The target is Anti-sigma F factor antagonist from Thermoanaerobacteraceae; the sequence shown may be one domain of it.

Target sequence: MGAKFSKKDSTLVVKIEGELDHHEAERVKRAIDEEYEKKSCKNMIFELKNLTFMDSSGIGVIIGRYKKVKNNGGKVAIVNANQHLKKVIEVSGLLRIIKCYNSLEEAIKDM

Starting binder: SERSEEARIILAILFEGFKEVVKRDFGDDEEYEELLRASKASFRKAFEERPDEFLEIVGEAAARGLSPDEIFNAVMRELARDDR

The predicted pose of the binder on its target:
Amino acid sequence: MGAKFSKKDSTLVVKIEGELDHHEAERVKRAIDEEYEKKSCKNMIFELKNLTFMDSSGIGVIIGRYKKVKNNGGKVAIVNANQHLKKVIEVSGLLRIIKCYNSLEEAIKDM
Amino acid sequence: SERSEEARIILAILFEGFKEVVKRDFGDDEEYEELLRASKASFRKAFEERPDEFLEIVGEAAARGLSPDEIFNAVMRELARDDR
């Protein structure tokens, strides 16, 4: 389980793999915040292709980063969530505040 | 009716845990209310489609003494597995 980072223009791309739960949430949260600030990013994209599940703590990581990025004037998107995770995203209400895309390229165009 | 009361109890339990997560990060922000409303609608729809399944999951979790947050996560995990 881990988070990997890359940057495209002013957008931090956060790849999260495995399960994002109460065991990992605080560590992943801190790692994201450090990279976002270190790279002076504006926007954030969560690349969730290999994320299999997230619980309330994981949802909180995404919500908290959305709020931080929005307060910095940026946008947040989710890309490549599998069907399993799409159900989690739907019932959590995240689609009201974060748009999901089927590719990184599509999300980047809207940043 | 008994089914309506069961639905009310289940939704109350499910949202107590989720409200803690959302409120922690949004406070009383307008987006907090919108996100919660959307989530409630989604859970109500899922419950109406499979009421006995949700009653069983919540009942088992409550009998084990799980917190509202843990019950919410048990339901989320089951929803993620129901694509058979």

The structures and outcomes here are all computed: each effect is read from a structure prediction model's view of the interface, and no experiment has confirmed any of them.

## Step 1: E34M/F43R

Problem: Two residues on the binder's helix 2 change together, E34 to methionine and F43 to arginine. Statement: E34M/F43R would impair recognition of the target. True?

Solution: True, recognition is predicted to be impaired, and the starting design stays the running best. Binder E34 forms a salt bridge with the target's R96, and binder F43 rests against the target's V91. Neither new side chain is placed with confidence. Methionine has no charge to offer R96, and arginine brings charge to a greasy contact, so either change could be responsible; the pair can't be separated.

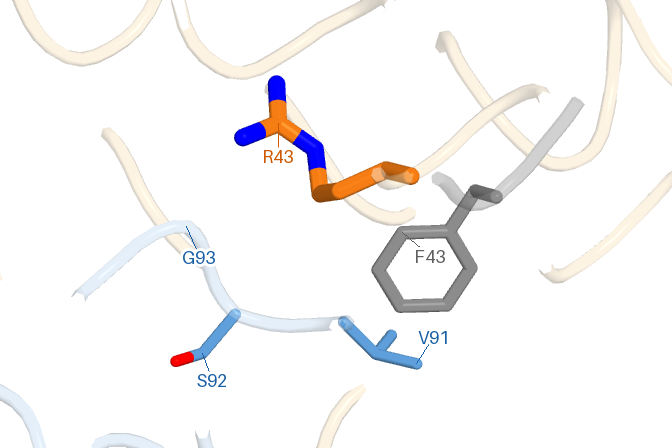
F43R, with the old side chain in gray, the new one in orange and the target's V91, S92 and G93 in blue. Only one of the repeated predictions is pictured each time, with dashes for its possible hydrogen bonds; the text goes by what most predictions agree on, which may be fewer bonds.

## Step 2: M76Q/R81Q

Problem: Both changes are on helix 4 of the binder, and both bring in glutamine. Say whether M76Q/R81Q hurts or helps the binder's binding to the target.

Solution: It hurts, according to the prediction, so the running best is unchanged. Binder M76 sits among the target's F53, V88 and V91, while binder R81 only grazes H84. The model is unsure where either glutamine goes. A likely reason is that a polar amide suits that hydrophobic pocket poorly, though this pair alone can't show which change matters.

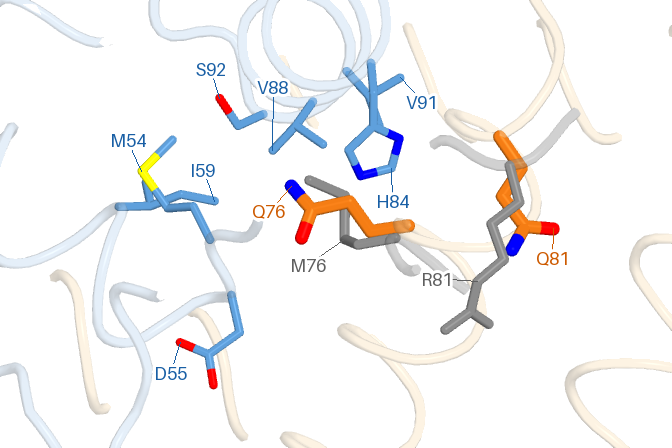
M76Q and R81Q, near the target's I59, H84, V88 and V91.

## Step 3: D25H/L79E

Problem: D25 on the binder's helix 1 becomes histidine, and L79 on helix 4 becomes glutamate. Is binding impaired by D25H/L79E?

Solution: Yes, the model expects it to be impaired, and the running best stands. Binder D25 lies against the target's G64, and binder L79 against V91. Neither replacement gets a confident position. Putting a charge where leucine met valine is a plausible cause, but the histidine may share the blame.

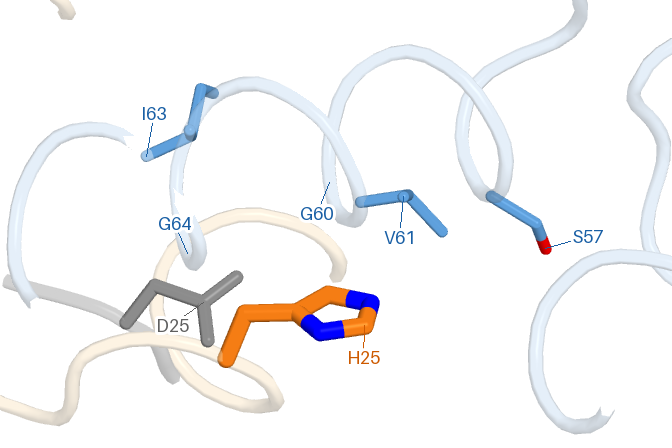
D25H, beside the target's G60, I63 and G64.

## Step 4: D25L

Problem: Position 25 on helix 1 changes again, this time alone and to leucine. Where does the D25L variant land relative to the running best?

Solution: Below it, by prediction, so D25 stays. The aspartate's contact is with the target's G64, and the model can't settle where the leucine sits. Leucine gives up the negative charge and adds bulk; either may count against it, and the contacts don't say which.

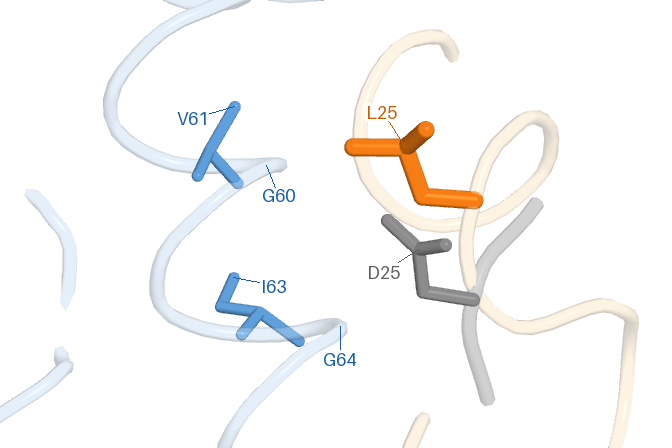
D25L, close to the target's G60, I63 and G64.

## Step 5: S42N

Problem: S42, on the binder's helix 2, becomes asparagine, a larger polar residue. Would ordering S42N give me a better binder than I have now?

Solution: No, an equivalent binder is the prediction, and S42 is kept. The serine touches the target's V91. The asparagine keeps that contact and its side chain adds a hydrogen bond to the backbone of the target's E90. The extra bond brings no predicted gain, perhaps because polar groups also give up water to make such bonds.

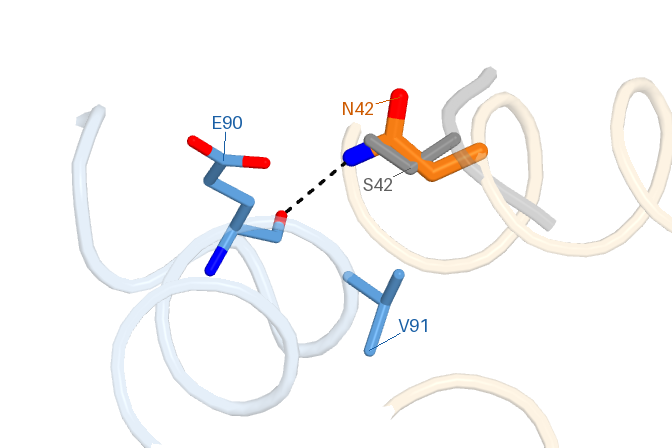
S42N, facing the target's E90 and V91.

## Step 6: M76Q

Problem: The glutamine at position 76 on helix 4 returns, now without any change at R81. Statement: M76Q would impair recognition of the target. True?

Solution: True, recognition is again predicted to be impaired, and M76 stays in the running best. The methionine nestles against the target's F53, V88 and V91; the glutamine has no reliable placement. This single change is enough to cause a loss, which fits the idea that the hydrophobic surroundings disfavor a polar side chain.

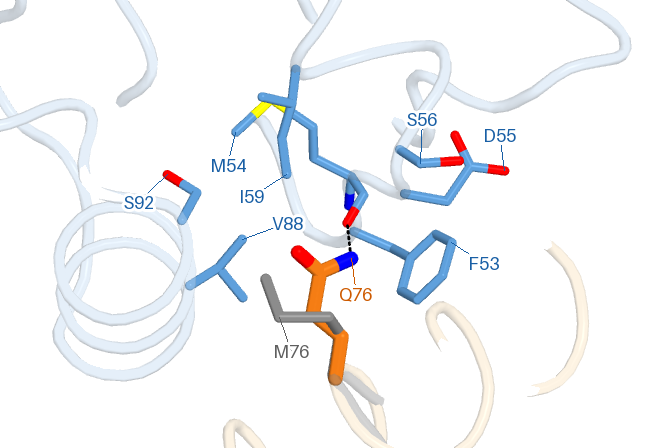
M76Q, among the target's F53, I59 and V88.

## Step 7: F18Y

Problem: On the binder's helix 1, F18 becomes tyrosine, which keeps the aromatic ring and adds a hydroxyl. Say whether F18Y hurts or helps the binder's binding to the target.

Solution: It helps, in the model's view, and F18Y joins the running best. Binder F18 touches the target's S92. Y18 keeps that contact, reaches I59 as well, and its side chain hydrogen-bonds to the backbone of S92. The added polar group probably earns its place by finding a partner while the ring goes on packing.

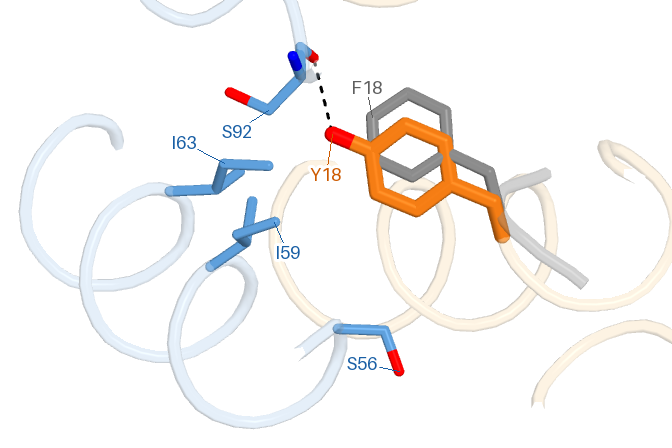
F18Y, next to the target's I59 and S92.

## Step 8: E31I/M76F

Problem: E31, in the loop between the binder's first two helices, becomes isoleucine, and M76 on helix 4 becomes phenylalanine. Is binding impaired by E31I/M76F?

Solution: Yes, and the predicted loss is large; the running best is untouched. Binder E31 has a salt bridge with the target's K70 and a hydrogen bond to Y66, neither of which isoleucine can make. Binder M76 lies against V88 and V91. Both new side chains are placed without confidence, and the share due to each is unknown.

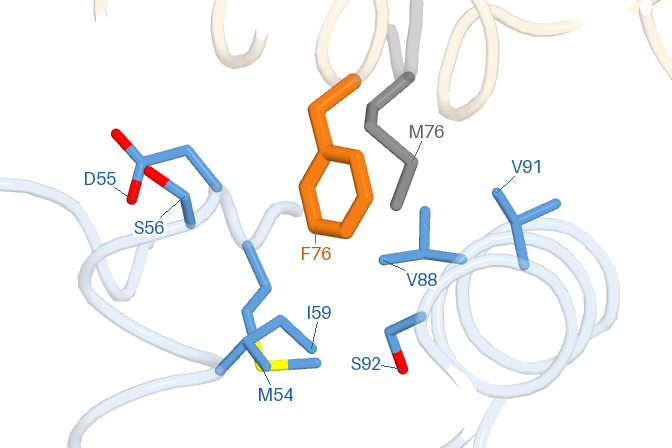
M76F, around the target's I59, V88 and V91.

## Step 9: R37A

Problem: R37 sits on the binder's helix 2, and alanine trims it to a stub. Where does the R37A variant land relative to the running best?

Solution: Above it, the model predicts, so A37 is carried forward. Neither the arginine nor the alanine makes a lasting contact with the target, so the contacts don't explain the gain.

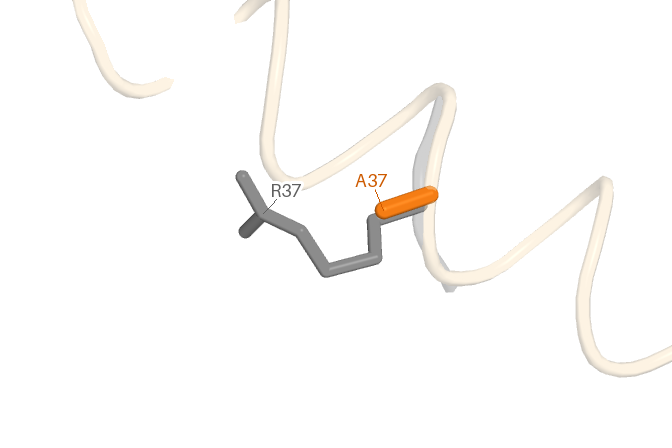
R37A, with no target residue near enough to be drawn.

## Step 10: E31D/A38G

Problem: E31 in the loop becomes aspartate, one carbon shorter but still acidic, and A38 on helix 2 becomes glycine. Would ordering E31D/A38G give me a better binder than I have now?

Solution: Yes, a better binder by prediction, and both changes enter the running best. D31 keeps the salt bridge with the target's K70 and the hydrogen bond to Y66. G38 loses most of alanine's contact with R96. Nearby, binder D28 now pairs with K67, while D29 and E30 pair with K70. More opposite charges meeting may account for the gain, but the two changes aren't separated.

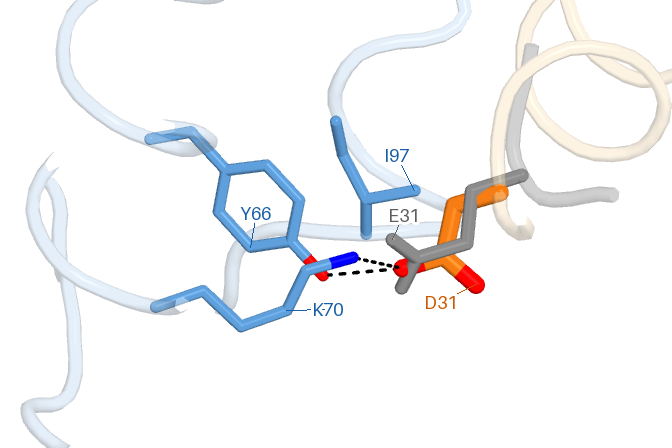
E31D, near the target's Y66, K70 and I97.

## Step 11: D29T/F72L

Problem: Loop residue D29 becomes threonine, and F72 on the binder's helix 4 becomes leucine. Statement: D29T/F72L would impair recognition of the target. True?

Solution: True, recognition is predicted to be badly impaired, and neither change is kept. Binder D29 loses its salt bridge with the target's K70, and T29 merely rests on K67. Binder F72 touches S56, whereas L72 holds no steady contact. Binder Y18 and M76 also lose contacts. The missing charge at 29 and the missing ring at 72 are both reasonable suspects.

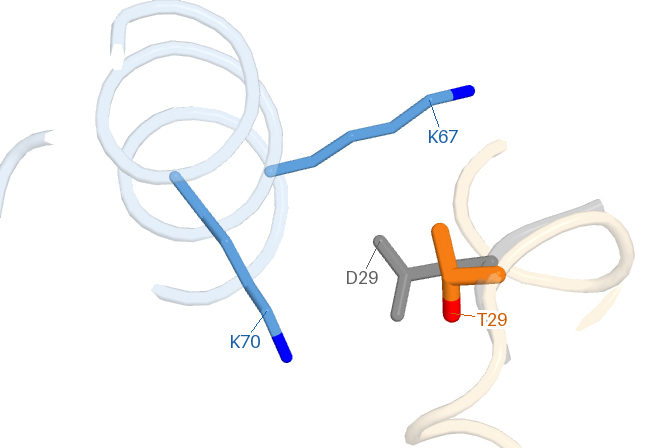
D29T, by the target's K67 and K70.

## Step 12: M76L/R81E

Problem: Two helix 4 positions change: M76 becomes leucine, and R81 switches charge to glutamate. Say whether M76L/R81E hurts or helps the binder's binding to the target.

Solution: It helps, as predicted, and both changes join the running best. L76 still packs against the target's F53 and V88, trading I59 for D55. Residue 81 only brushes H84 before and after, while binder D83 gains a hydrogen bond to H84. Leucine keeps the side chain hydrophobic, which probably suits this pocket, but the credit can't be divided.

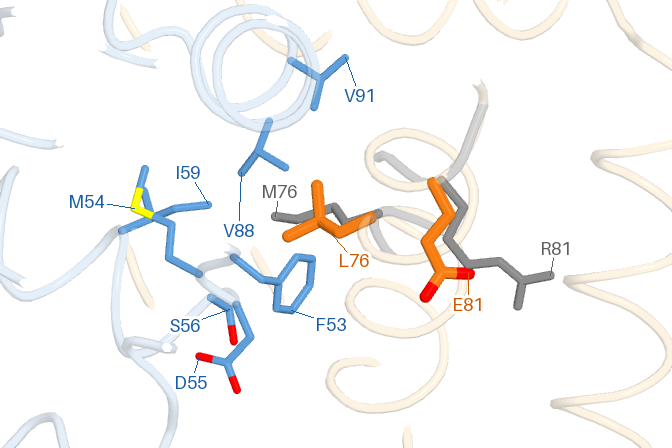
M76L and R81E, with the target's F53, D55, I59 and V88.

## Step 13: V22M

Problem: V22, on the binder's helix 1, becomes the longer methionine. Is binding impaired by V22M?

Solution: Yes, impaired is the prediction, and V22 remains. The valine only skims the target's I63, while the methionine settles firmly against it. The contact improves as the outcome worsens, so the contacts don't explain this one.

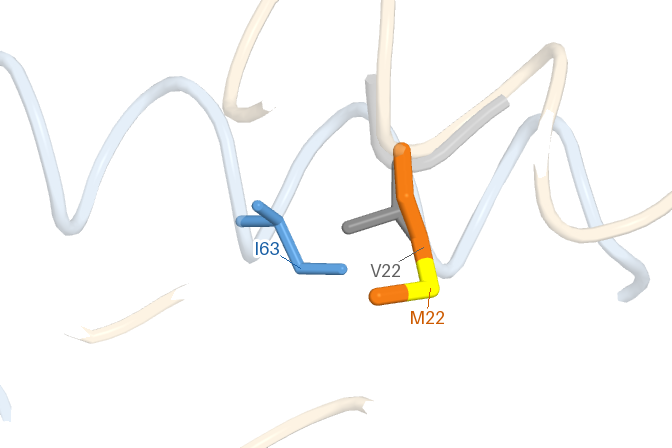
V22M, against the target's I63.

## Step 14: L35Q

Problem: L35, on the binder's helix 2, becomes glutamine, similar in length but polar. Where does the L35Q variant land relative to the running best?

Solution: Far below it, the model predicts, so L35 stays. The leucine packs against the target's I63, G93 and I97. The glutamine has no dependable position. Swapping a greasy side chain for a polar one beside two isoleucines is the likely reason.

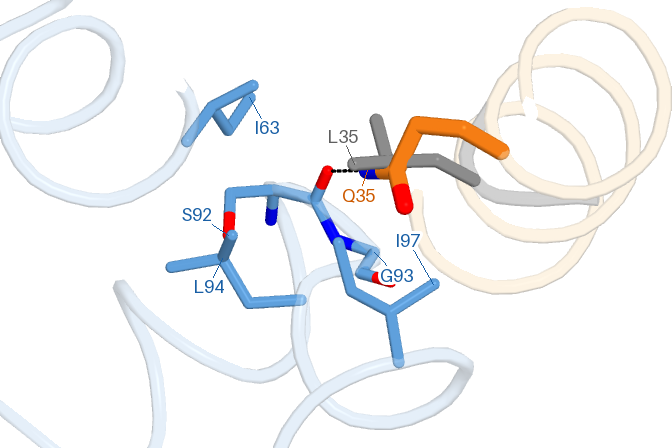
L35Q, near the target's I63, G93 and I97.

## Step 15: D25E/D69L

Problem: D25 on helix 1 becomes glutamate, and D69 on the binder's helix 4 becomes leucine. Would ordering D25E/D69L give me a better binder than I have now?

Solution: Yes, a better binder is predicted, and the pair becomes part of the running best. D25 only skims the target's G64 and K67; E25, longer and still acidic, packs on G60, I63 and G64. Binder D69 gives up a hydrogen bond to S56, but L69 still packs there. The longer reach at 25 may help, though the gain belongs to the pair.

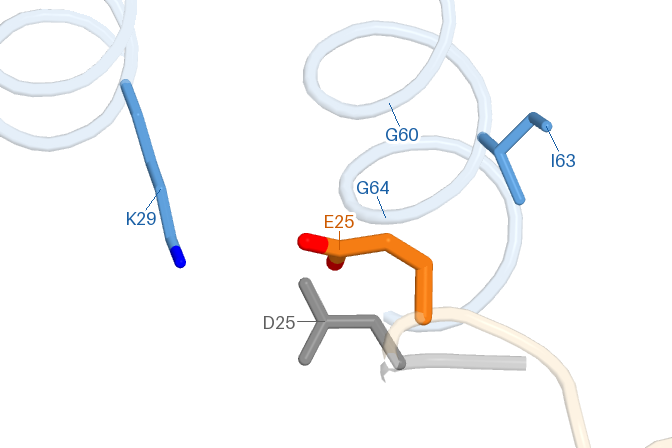
D25E, beside the target's K29, G60, I63 and G64.

## Step 16: E34Y/S39H

Problem: Both changes are on the binder's helix 2: E34 becomes tyrosine and S39 becomes histidine. Statement: E34Y/S39H would impair recognition of the target. True?

Solution: True, with a large predicted loss, and the running best holds. Binder E34's salt bridge with the target's R96 disappears, and Y34 finds no steady contact. S39 hydrogen-bonds to the backbone of V91; H39 bonds to that of S92 instead. The lost charge pair is the clearer suspect, but not an isolated one.

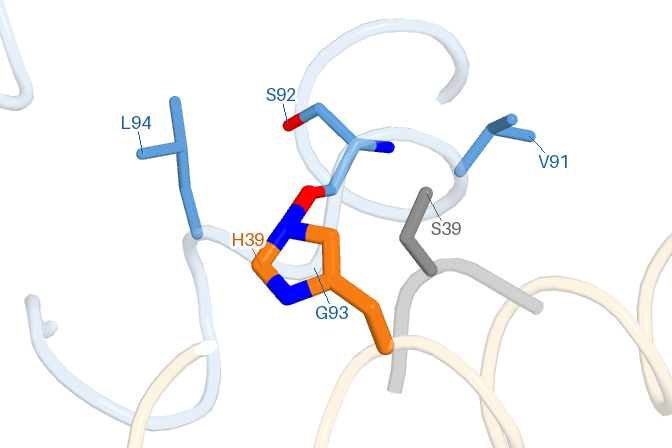
S39H, near the target's V91, S92 and G93.

## Step 17: L76F

Problem: L76 on the binder's helix 4 becomes phenylalanine, larger and aromatic. Say whether L76F hurts or helps the binder's binding to the target.

Solution: It hurts, and by a wide margin in the prediction, so L76 stays. The leucine packs on the target's F53, D55 and V88. F76 keeps all three and adds I59, V91 and S92, yet binder Y18 loses its contact with S92. The longer contact list doesn't explain the loss; excess bulk is one possibility.

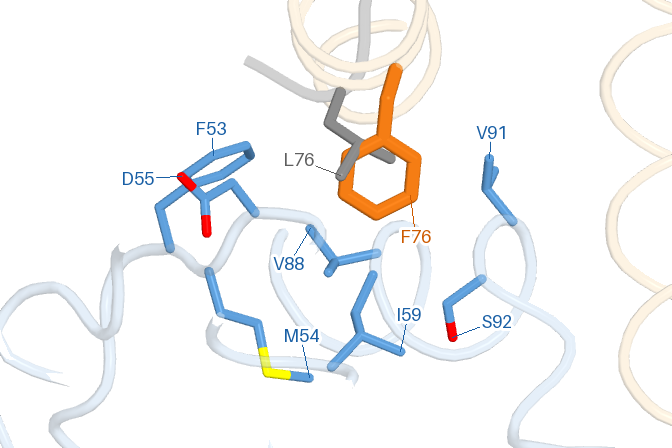
L76F, surrounded by the target's F53, I59, V88 and V91.

## The best design

The overall best is the design from step 15, carrying F18Y, D25E, E31D, R37A, A38G, D69L, M76L and R81E. It is predicted to be far better than the start.

Final binder: SERSEEARIILAILFEGYKEVVKREFGDDEDYEELLAGSKASFRKAFEERPDEFLEIVGEAAARGLSPLEIFNAVLRELAEDDR

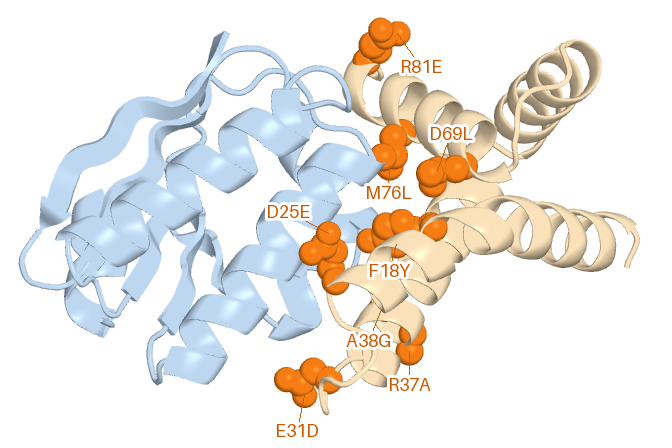
The whole final complex, target in pale blue and binder in pale orange, with the changed side chains as orange spheres.

## What this target wants from a binder

The predictions favor a hydrophobic side chain of moderate size at binder position 76, facing the target's F53 and V88. Glutamine does worse there even alone, and phenylalanine does far worse. Position 35 also favors a hydrophobic residue, leucine, against I63, G93 and I97; glutamine costs a lot.

Around those contacts, charge matters. The target's K67 and K70 face acids at binder positions 28 to 31, and R96 faces E34. Keeping these acids is the safer course, although every swap tried at 29, 31 and 34 came with a second change. Position 25 also seems to favor an acid: leucine alone does worse, and glutamate appears in a paired gain.

Position 18 favors tyrosine, whose ring packs while its hydroxyl finds the backbone of S92. What to avoid, then, is a polar side chain in the greasy pockets, or a lost charge opposite a lysine or arginine. More contact isn't a reliable guide either: V22M and L76F both gain contacts and are still predicted to bind worse.